# Nanobody design against a RidA family protein

Target, a RidA family protein from Chloroflexota: MAITLINPPALARPSGFSHGILVTGGRLLFLSGQTASNAEGRIVAPGDLVAQYEQVLRNLQAVVESAGGTMQDIVKMTIFVSNRDDYHAHLKQLGKVHRSFFGIYYPATALFEISRFFQDEALIEIEGLAVIGSDE

Starting nanobody, numbered sequentially rather than by an antibody scheme: EVKLVESGGGLVQPGGSLRLSCAASGSITSKHILGWYRQTPGKQRDLVADINVYRMTYYGDSVKGRFTISRDNTKNTVYLQMNSLKPEDTAVYYCYGFRNPDVQYWGQGTQVTVSS

In silico complex, binder last:
Amino acid sequence: MAITLINPPALARPSGFSHGILVTGGRLLFLSGQTASNAEGRIVAPGDLVAQYEQVLRNLQAVVESAGGTMQDIVKMTIFVSNRDDYHAHLKQLGKVHRSFFGIYYPATALFEISRFFQDEALIEIEGLAVIGSDE
Amino acid sequence: EVKLVESGGGLVQPGGSLRLSCAASGSITSKHILGWYRQTPGKQRDLVADINVYRMTYYGDSVKGRFTISRDNTKNTVYLQMNSLKPEDTAVYYCYGFRNPDVQYWGQGTQVTVSS
């Protein structure tokens, strides 16, 4: 399995994402949207976007690792937030959390503010796509 | 019983080059992010460079353009080629690895000294 970042010089230099990720080989893992739900289904850390982001990434990690992958195998994410300005205000802290799971790697990513989540206390939800190598 | 063993440190004149190596063993695999931190006395460890399983790389601002990180997954080894060395690059360099935030592995460190 091979992954190539596609960042054409004709486009603005990406920050916090990759313009494209080309994958050769591997097995597709479709990742359902994750909120900051714990094992009992409750949203942890109400009102705390950074803590919820960490829990969302831990939930995605659990799914990916159950399929034999790592967080670096996530190639696409769509991030939904309740408040884009809150996200912007915490970019530094969110970036530190991101780095603890992904290192410097950023999946191909889109981010949108939405009106409401299924659960009222959710501040962020992330869905995605991973590609898992066959031999590990 | 995970081990990260650094080698290649030493004394070098300003403008010189060194190549650090870090051999990984135990449960560290090709799926780990591997990299280098450095530390001067009395300061926190600074991230120098890291490299993931797909050979995507990061460099700290102070070393960008001068240092090159690479990995050989068949030997489970990460390398740091350090060119155009400056006195401020003097530090203990630590190999490190992780694949999730709960478990990080560190080497014992190797001294790099840049001095006339």

All structures and effects on binding here are a model's predictions, not measurements.

## The CDRs around target I104 and D73

Step 1 is Y58E in CDR2, which scores below the starting design. The tyrosine rests against I104 in a target loop, whereas the glutamate variant cannot be placed reliably. Perhaps this interface cannot spare that nonpolar contact.

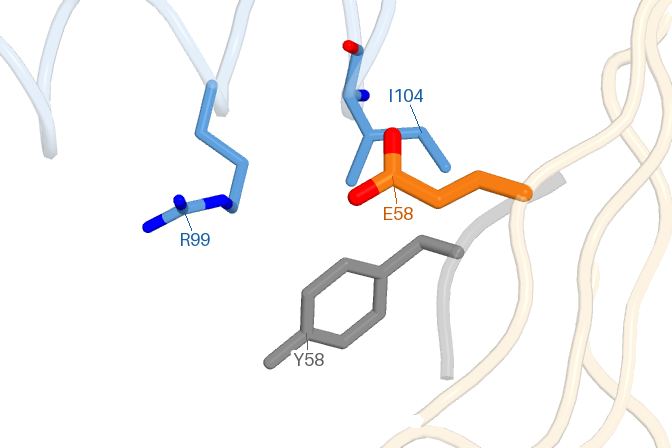
Y58E near target R99 and I104, with the old side chain gray, the new one orange and target residues blue. These views use one predicted model apiece and draw its polar contacts as dashes; the text counts only contacts that most of the models share.

Step 2, I33Q/V53R/R99L, changes all three CDRs and scores above the start, becoming the incumbent. Position 33 leaves target Q72 to lie along G103 and I104, hydrogen bonding to the I104 backbone. Where valine only grazed Q72, R53 forms a salt bridge with target D73 and a hydrogen bond to T70. Binder position 99 stays peripheral, and K31 loses its hold on target G68 and T70. The new polar pairings plausibly help, though no replacement is tested alone.

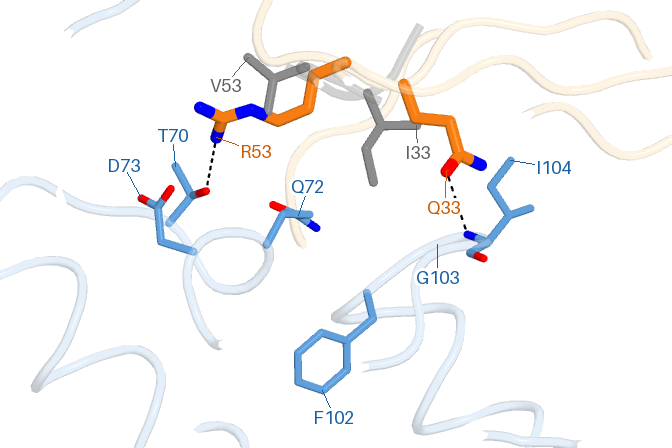
I33Q and V53R with target T70, Q72, D73, G103 and I104.

## CDR2 position 54 and the CDR3 contacts

In step 3, Y54F scores level with the incumbent, which stays. The ring still covers target I3 and Y105 and adds L5, but loses its hydrogen bond to the target's Q72 backbone. The hydroxyl looks dispensable.

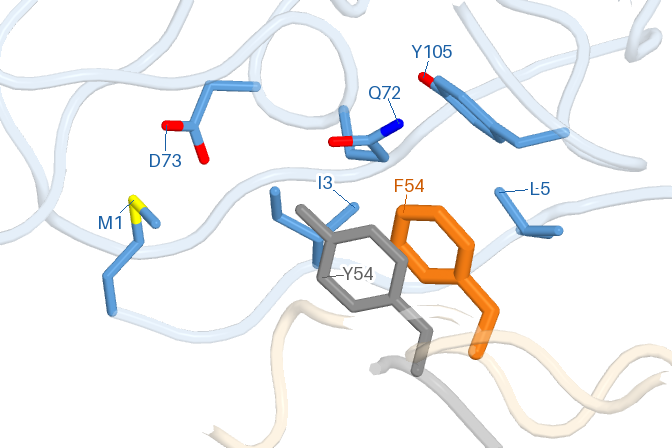
Y54F beside target I3, L5, Q72 and Y105.

Step 4, D102Q in CDR3, is expected to give a weaker binder. A salt bridge with R58, on a target helix, gives way to a hydrogen bond with Q61. A neutral amide seems a poor substitute for the charge.

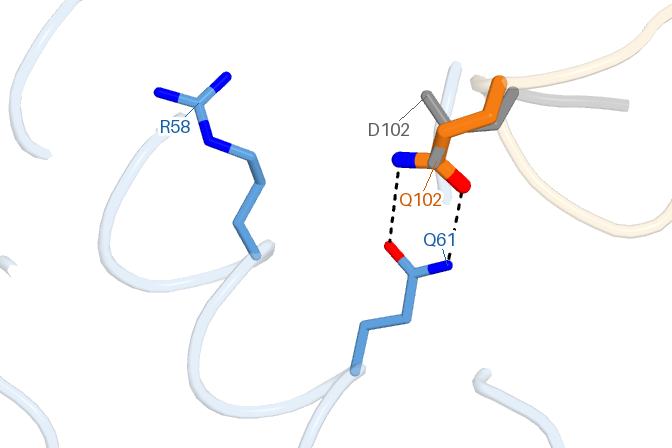
D102Q with target R58 and Q61.

Step 5 tries N52M/F98W/P101V and scores far below the incumbent. Beforehand, binder N52 touches target I104, F98 lies along target S100 to G103, and P101 meets target S100 and F101. The variant has no dependable docked structure, so the damage cannot be traced.

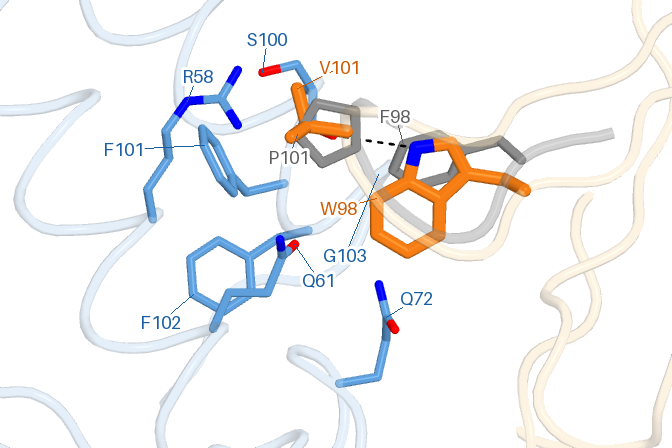
F98W and P101V near target R58, Q61 and S100 to G103.

With D50Q/I51T/P101Y, step 6 is predicted to bind more weakly. CDR2 positions 50 and 51 keep their contacts with target I104, while Y101 gains hydrogen bonds to target E54 and R58. However, binder D102 loses its salt bridge to R58, which may outweigh those gains.

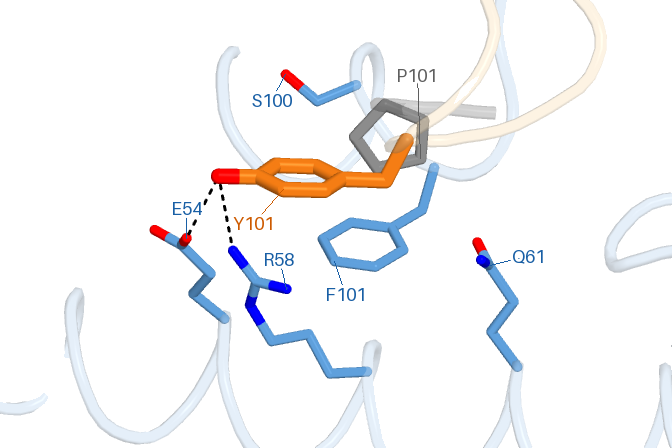
P101Y among target E54, R58, Q61, S100 and F101.

Step 7, I51N/Y54T/N100K, scores far lower. It alters a residue that grazes target I104, removes the ring over target I3 and Y105, and puts lysine where asparagine hydrogen bonded to target E65. No trustworthy complex emerges to separate these effects.

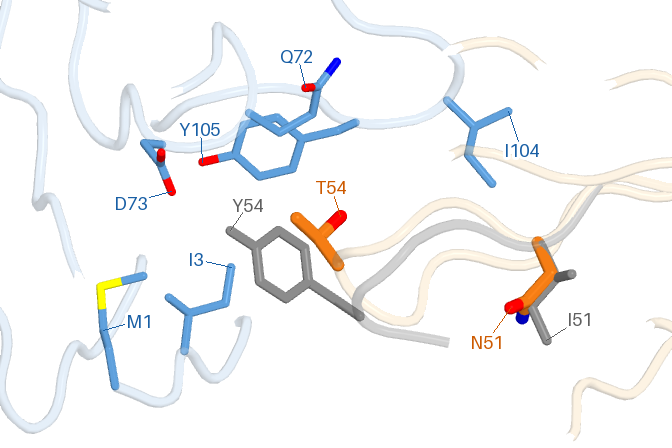
Y54T and I51N, laid onto the earlier design's pose, near target I3, Q72, I104 and Y105.

Step 8 is Y54E alone, and the expected binder is far weaker. Again the docking is uncertain. Since phenylalanine was tolerated, the likely problem is trading a ring for an acid beside nonpolar target I3 and acidic D73.

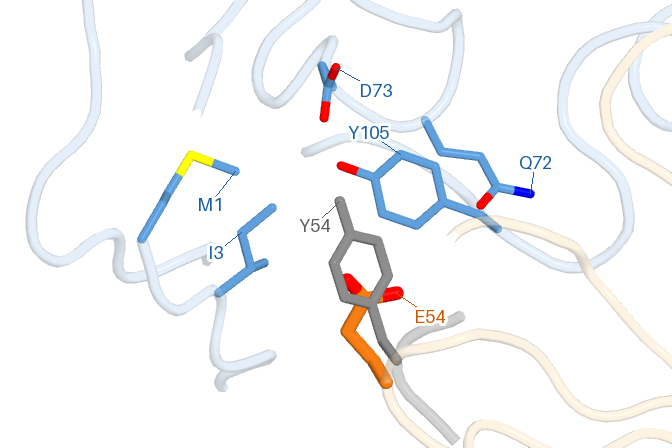
Y54E near target I3, Q72, D73 and Y105.

## CDR2 beside target L5 and R99

In step 9, M56Q scores above the incumbent and replaces it. Methionine touches target L5, I104 and Y105, while glutamine keeps only L5. Contacts do not explain the gain, though a polar side chain may suit a partly exposed edge.

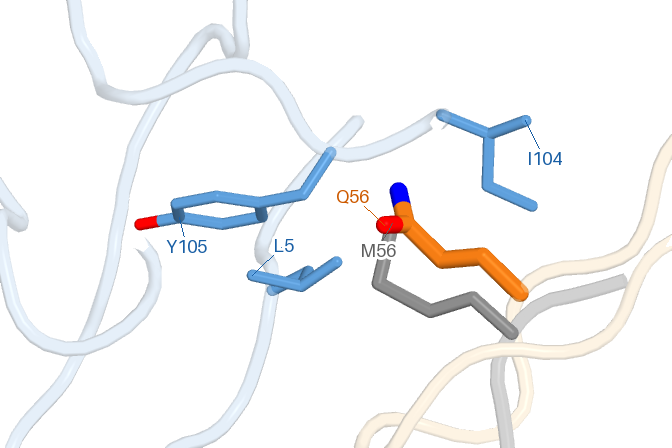
M56Q with target L5, I104 and Y105.

Step 10 combines Y58E/N100S, is expected to bind more strongly, and is carried forward. E58 retains the tyrosine's contact with target I104 and adds a salt bridge to target R99. Binder S100 gives up the asparagine's hydrogen bond to target E65. The bridge is an appealing explanation, but Y58E alone lost in step 1, so any benefit apparently depends on N100S or the intervening replacements.

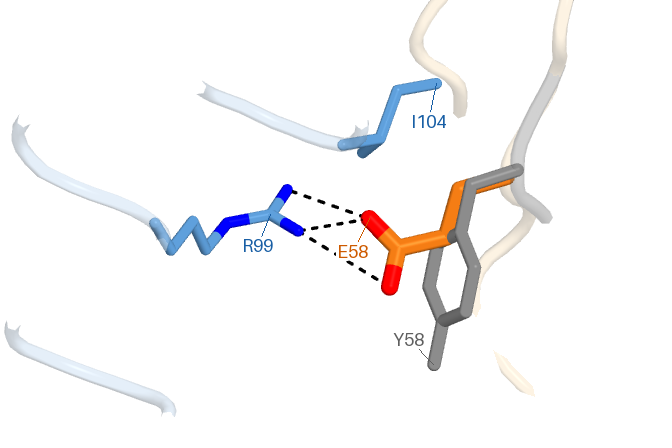
Y58E with target R99 and I104.

Step 11, K31Y/Q56M, scores below this new incumbent. In CDR1, lysine touches target D135, whereas tyrosine finds no lasting partner. M56 regains target I104, but step 9 already favored glutamine, so either replacement could be costly.

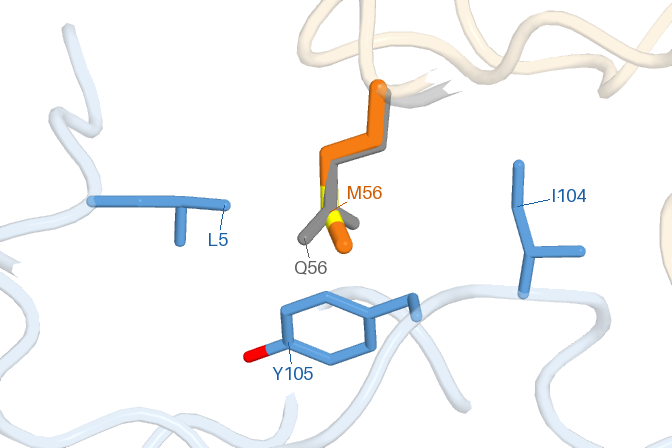
Q56M beside target L5, I104 and Y105.

## CDR3 along the target helices

S30Y/Q56D/P101F, step 12, gives a far weaker predicted binder. Position 30 loses its faint contact with target D135, and D56 only brushes target L5 and I104. Binder F101 keeps the proline's neighbors and adds a backbone hydrogen bond to target S100, but the bridge from D102 to target R58 disappears. Proline may help hold the adjacent aspartate in place.

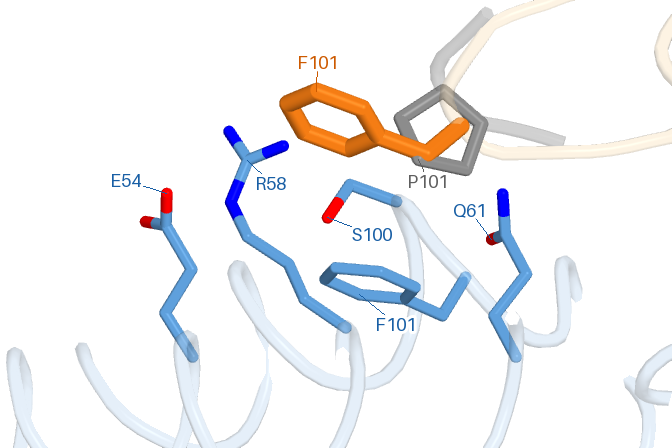
P101F near target E54, R58, Q61, S100 and F101.

Step 13 isolates F98W, which scores below the incumbent. Tryptophan covers the same target stretch, S100 to G103, and also reaches Q72. Meanwhile binder Q33 stops nestling against target I104, and L99 loses a backbone hydrogen bond to Q72. The larger ring may be nudging its neighbors aside.

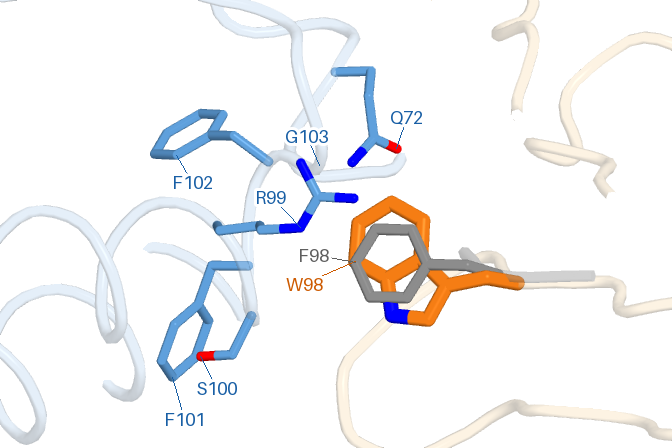
F98W with target Q72 and R99 to G103.

For step 14, D50T/R53K/P101R, expected binding is about unchanged, and the incumbent stays. T50 forfeits a salt bridge to target R99, while K53 preserves the one to D73. R101 pairs with target E54 but sits near the like-charged R58. Gains and losses may cancel. Notably, binder D102 keeps its bridge, so proline is not indispensable for that.

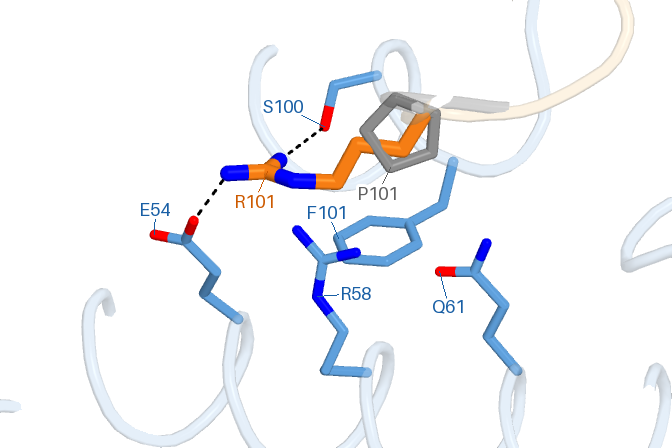
P101R with target E54, R58, Q61, S100 and F101.

Step 15, S100A/P101L, scores far below the incumbent. Alanine drops the serine's light contacts with target Q61 and E65, and leucine no longer reaches target R58. Binder D102 loses both its bridge to R58 and its hydrogen bond to Q61, a plausible source of the decline.

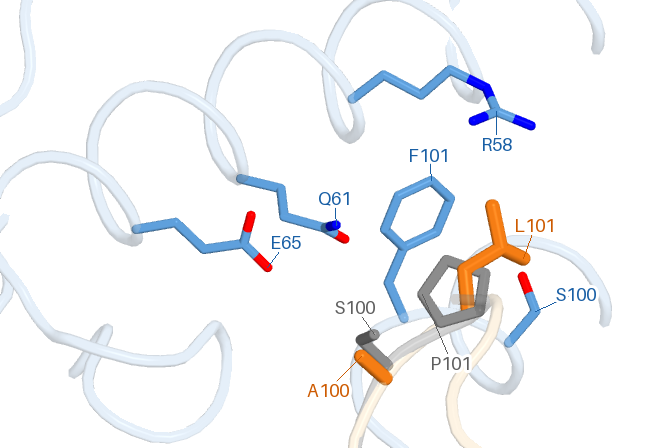
P101L and S100A near target R58, Q61, E65, S100 and F101.

## CDR1 and the target loop

Step 16, S30A/Q33Y/Y54I, is expected to be a far weaker binder. A30 no longer brushes target D135. Y33 extends the glutamine's backbone hydrogen bonding from target I104 to F102 and Y105. I54 still meets target I3, L5 and Y105, but lacks the ring and the bond to Q72. Binder N52, F98 and P101 each lose some contact, so the bulkier Y33 or the missing ring may disturb the overall fit.

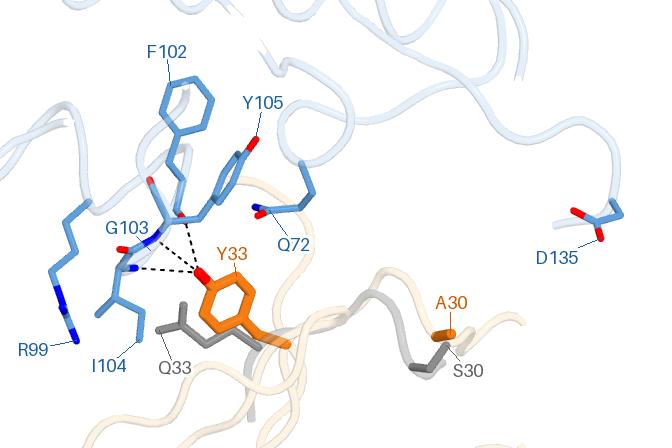
Q33Y and S30A with target Q72, F102 to Y105 and D135.

In step 17, H32F scores above the incumbent and is kept. Neither side chain contacts the target consistently. Binder P101 gains target Q61, while Y54 loses target L5 and L99 its bond to Q72. These shifts offer no clear explanation; an effect on CDR1's shape is possible.

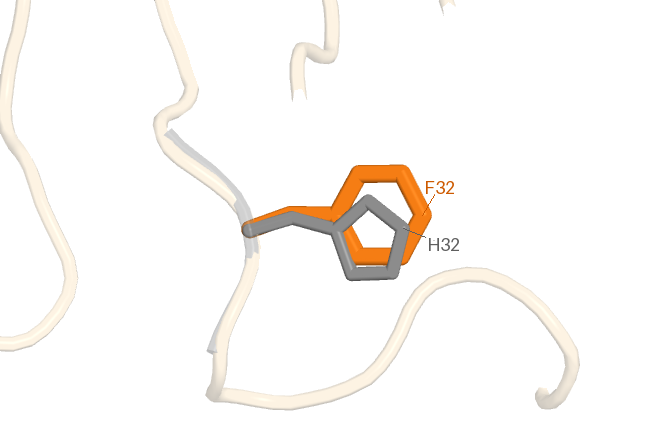
H32F, with no target residue close enough to be drawn.

## What this target asks of a binder

The best design carries H32F/I33Q/V53R/M56Q/Y58E/R99L/N100S and scores far above the start, with a confidently predicted interface.

Final sequence: EVKLVESGGGLVQPGGSLRLSCAASGSITSKFQLGWYRQTPGKQRDLVADINRYRQTEYGDSVKGRFTISRDNTKNTVYLQMNSLKPEDTAVYYCYGFLSPDVQYWGQGTQVTVSS

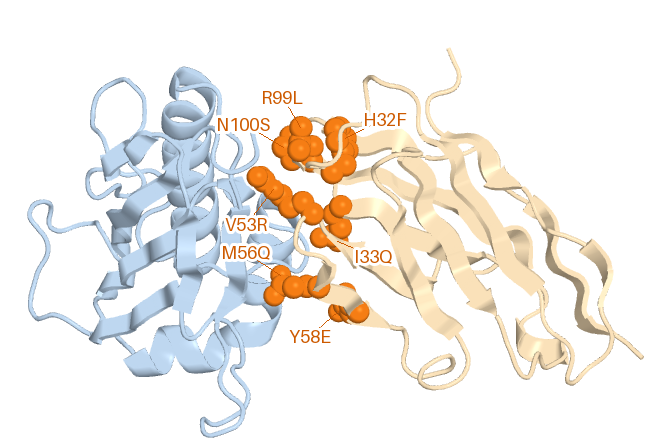
The final complex, target pale blue and binder pale orange, with side chains that differ from the start as orange spheres.

The predictions favor a binder that wraps target S100 to Y105: F98 along the helix end, Q33 bonded to the I104 backbone, N52 against I104, and tyrosine or phenylalanine at 54 over I3 and Y105. Complementary charges surround this patch, with D102 facing target R58, a basic residue at 53 facing D73, and D50 and E58 facing target R99, though E58 succeeds only in the later background. They also favor glutamine at 56 and phenylalanine at 32, with proline the safest choice at 101.

They argue against an acid at 54, tryptophan at 98, and neutralizing D102 or pulling it away from target R58. Extra contacts from a bigger side chain are no guarantee of stronger predicted binding, especially when neighboring residues lose theirs.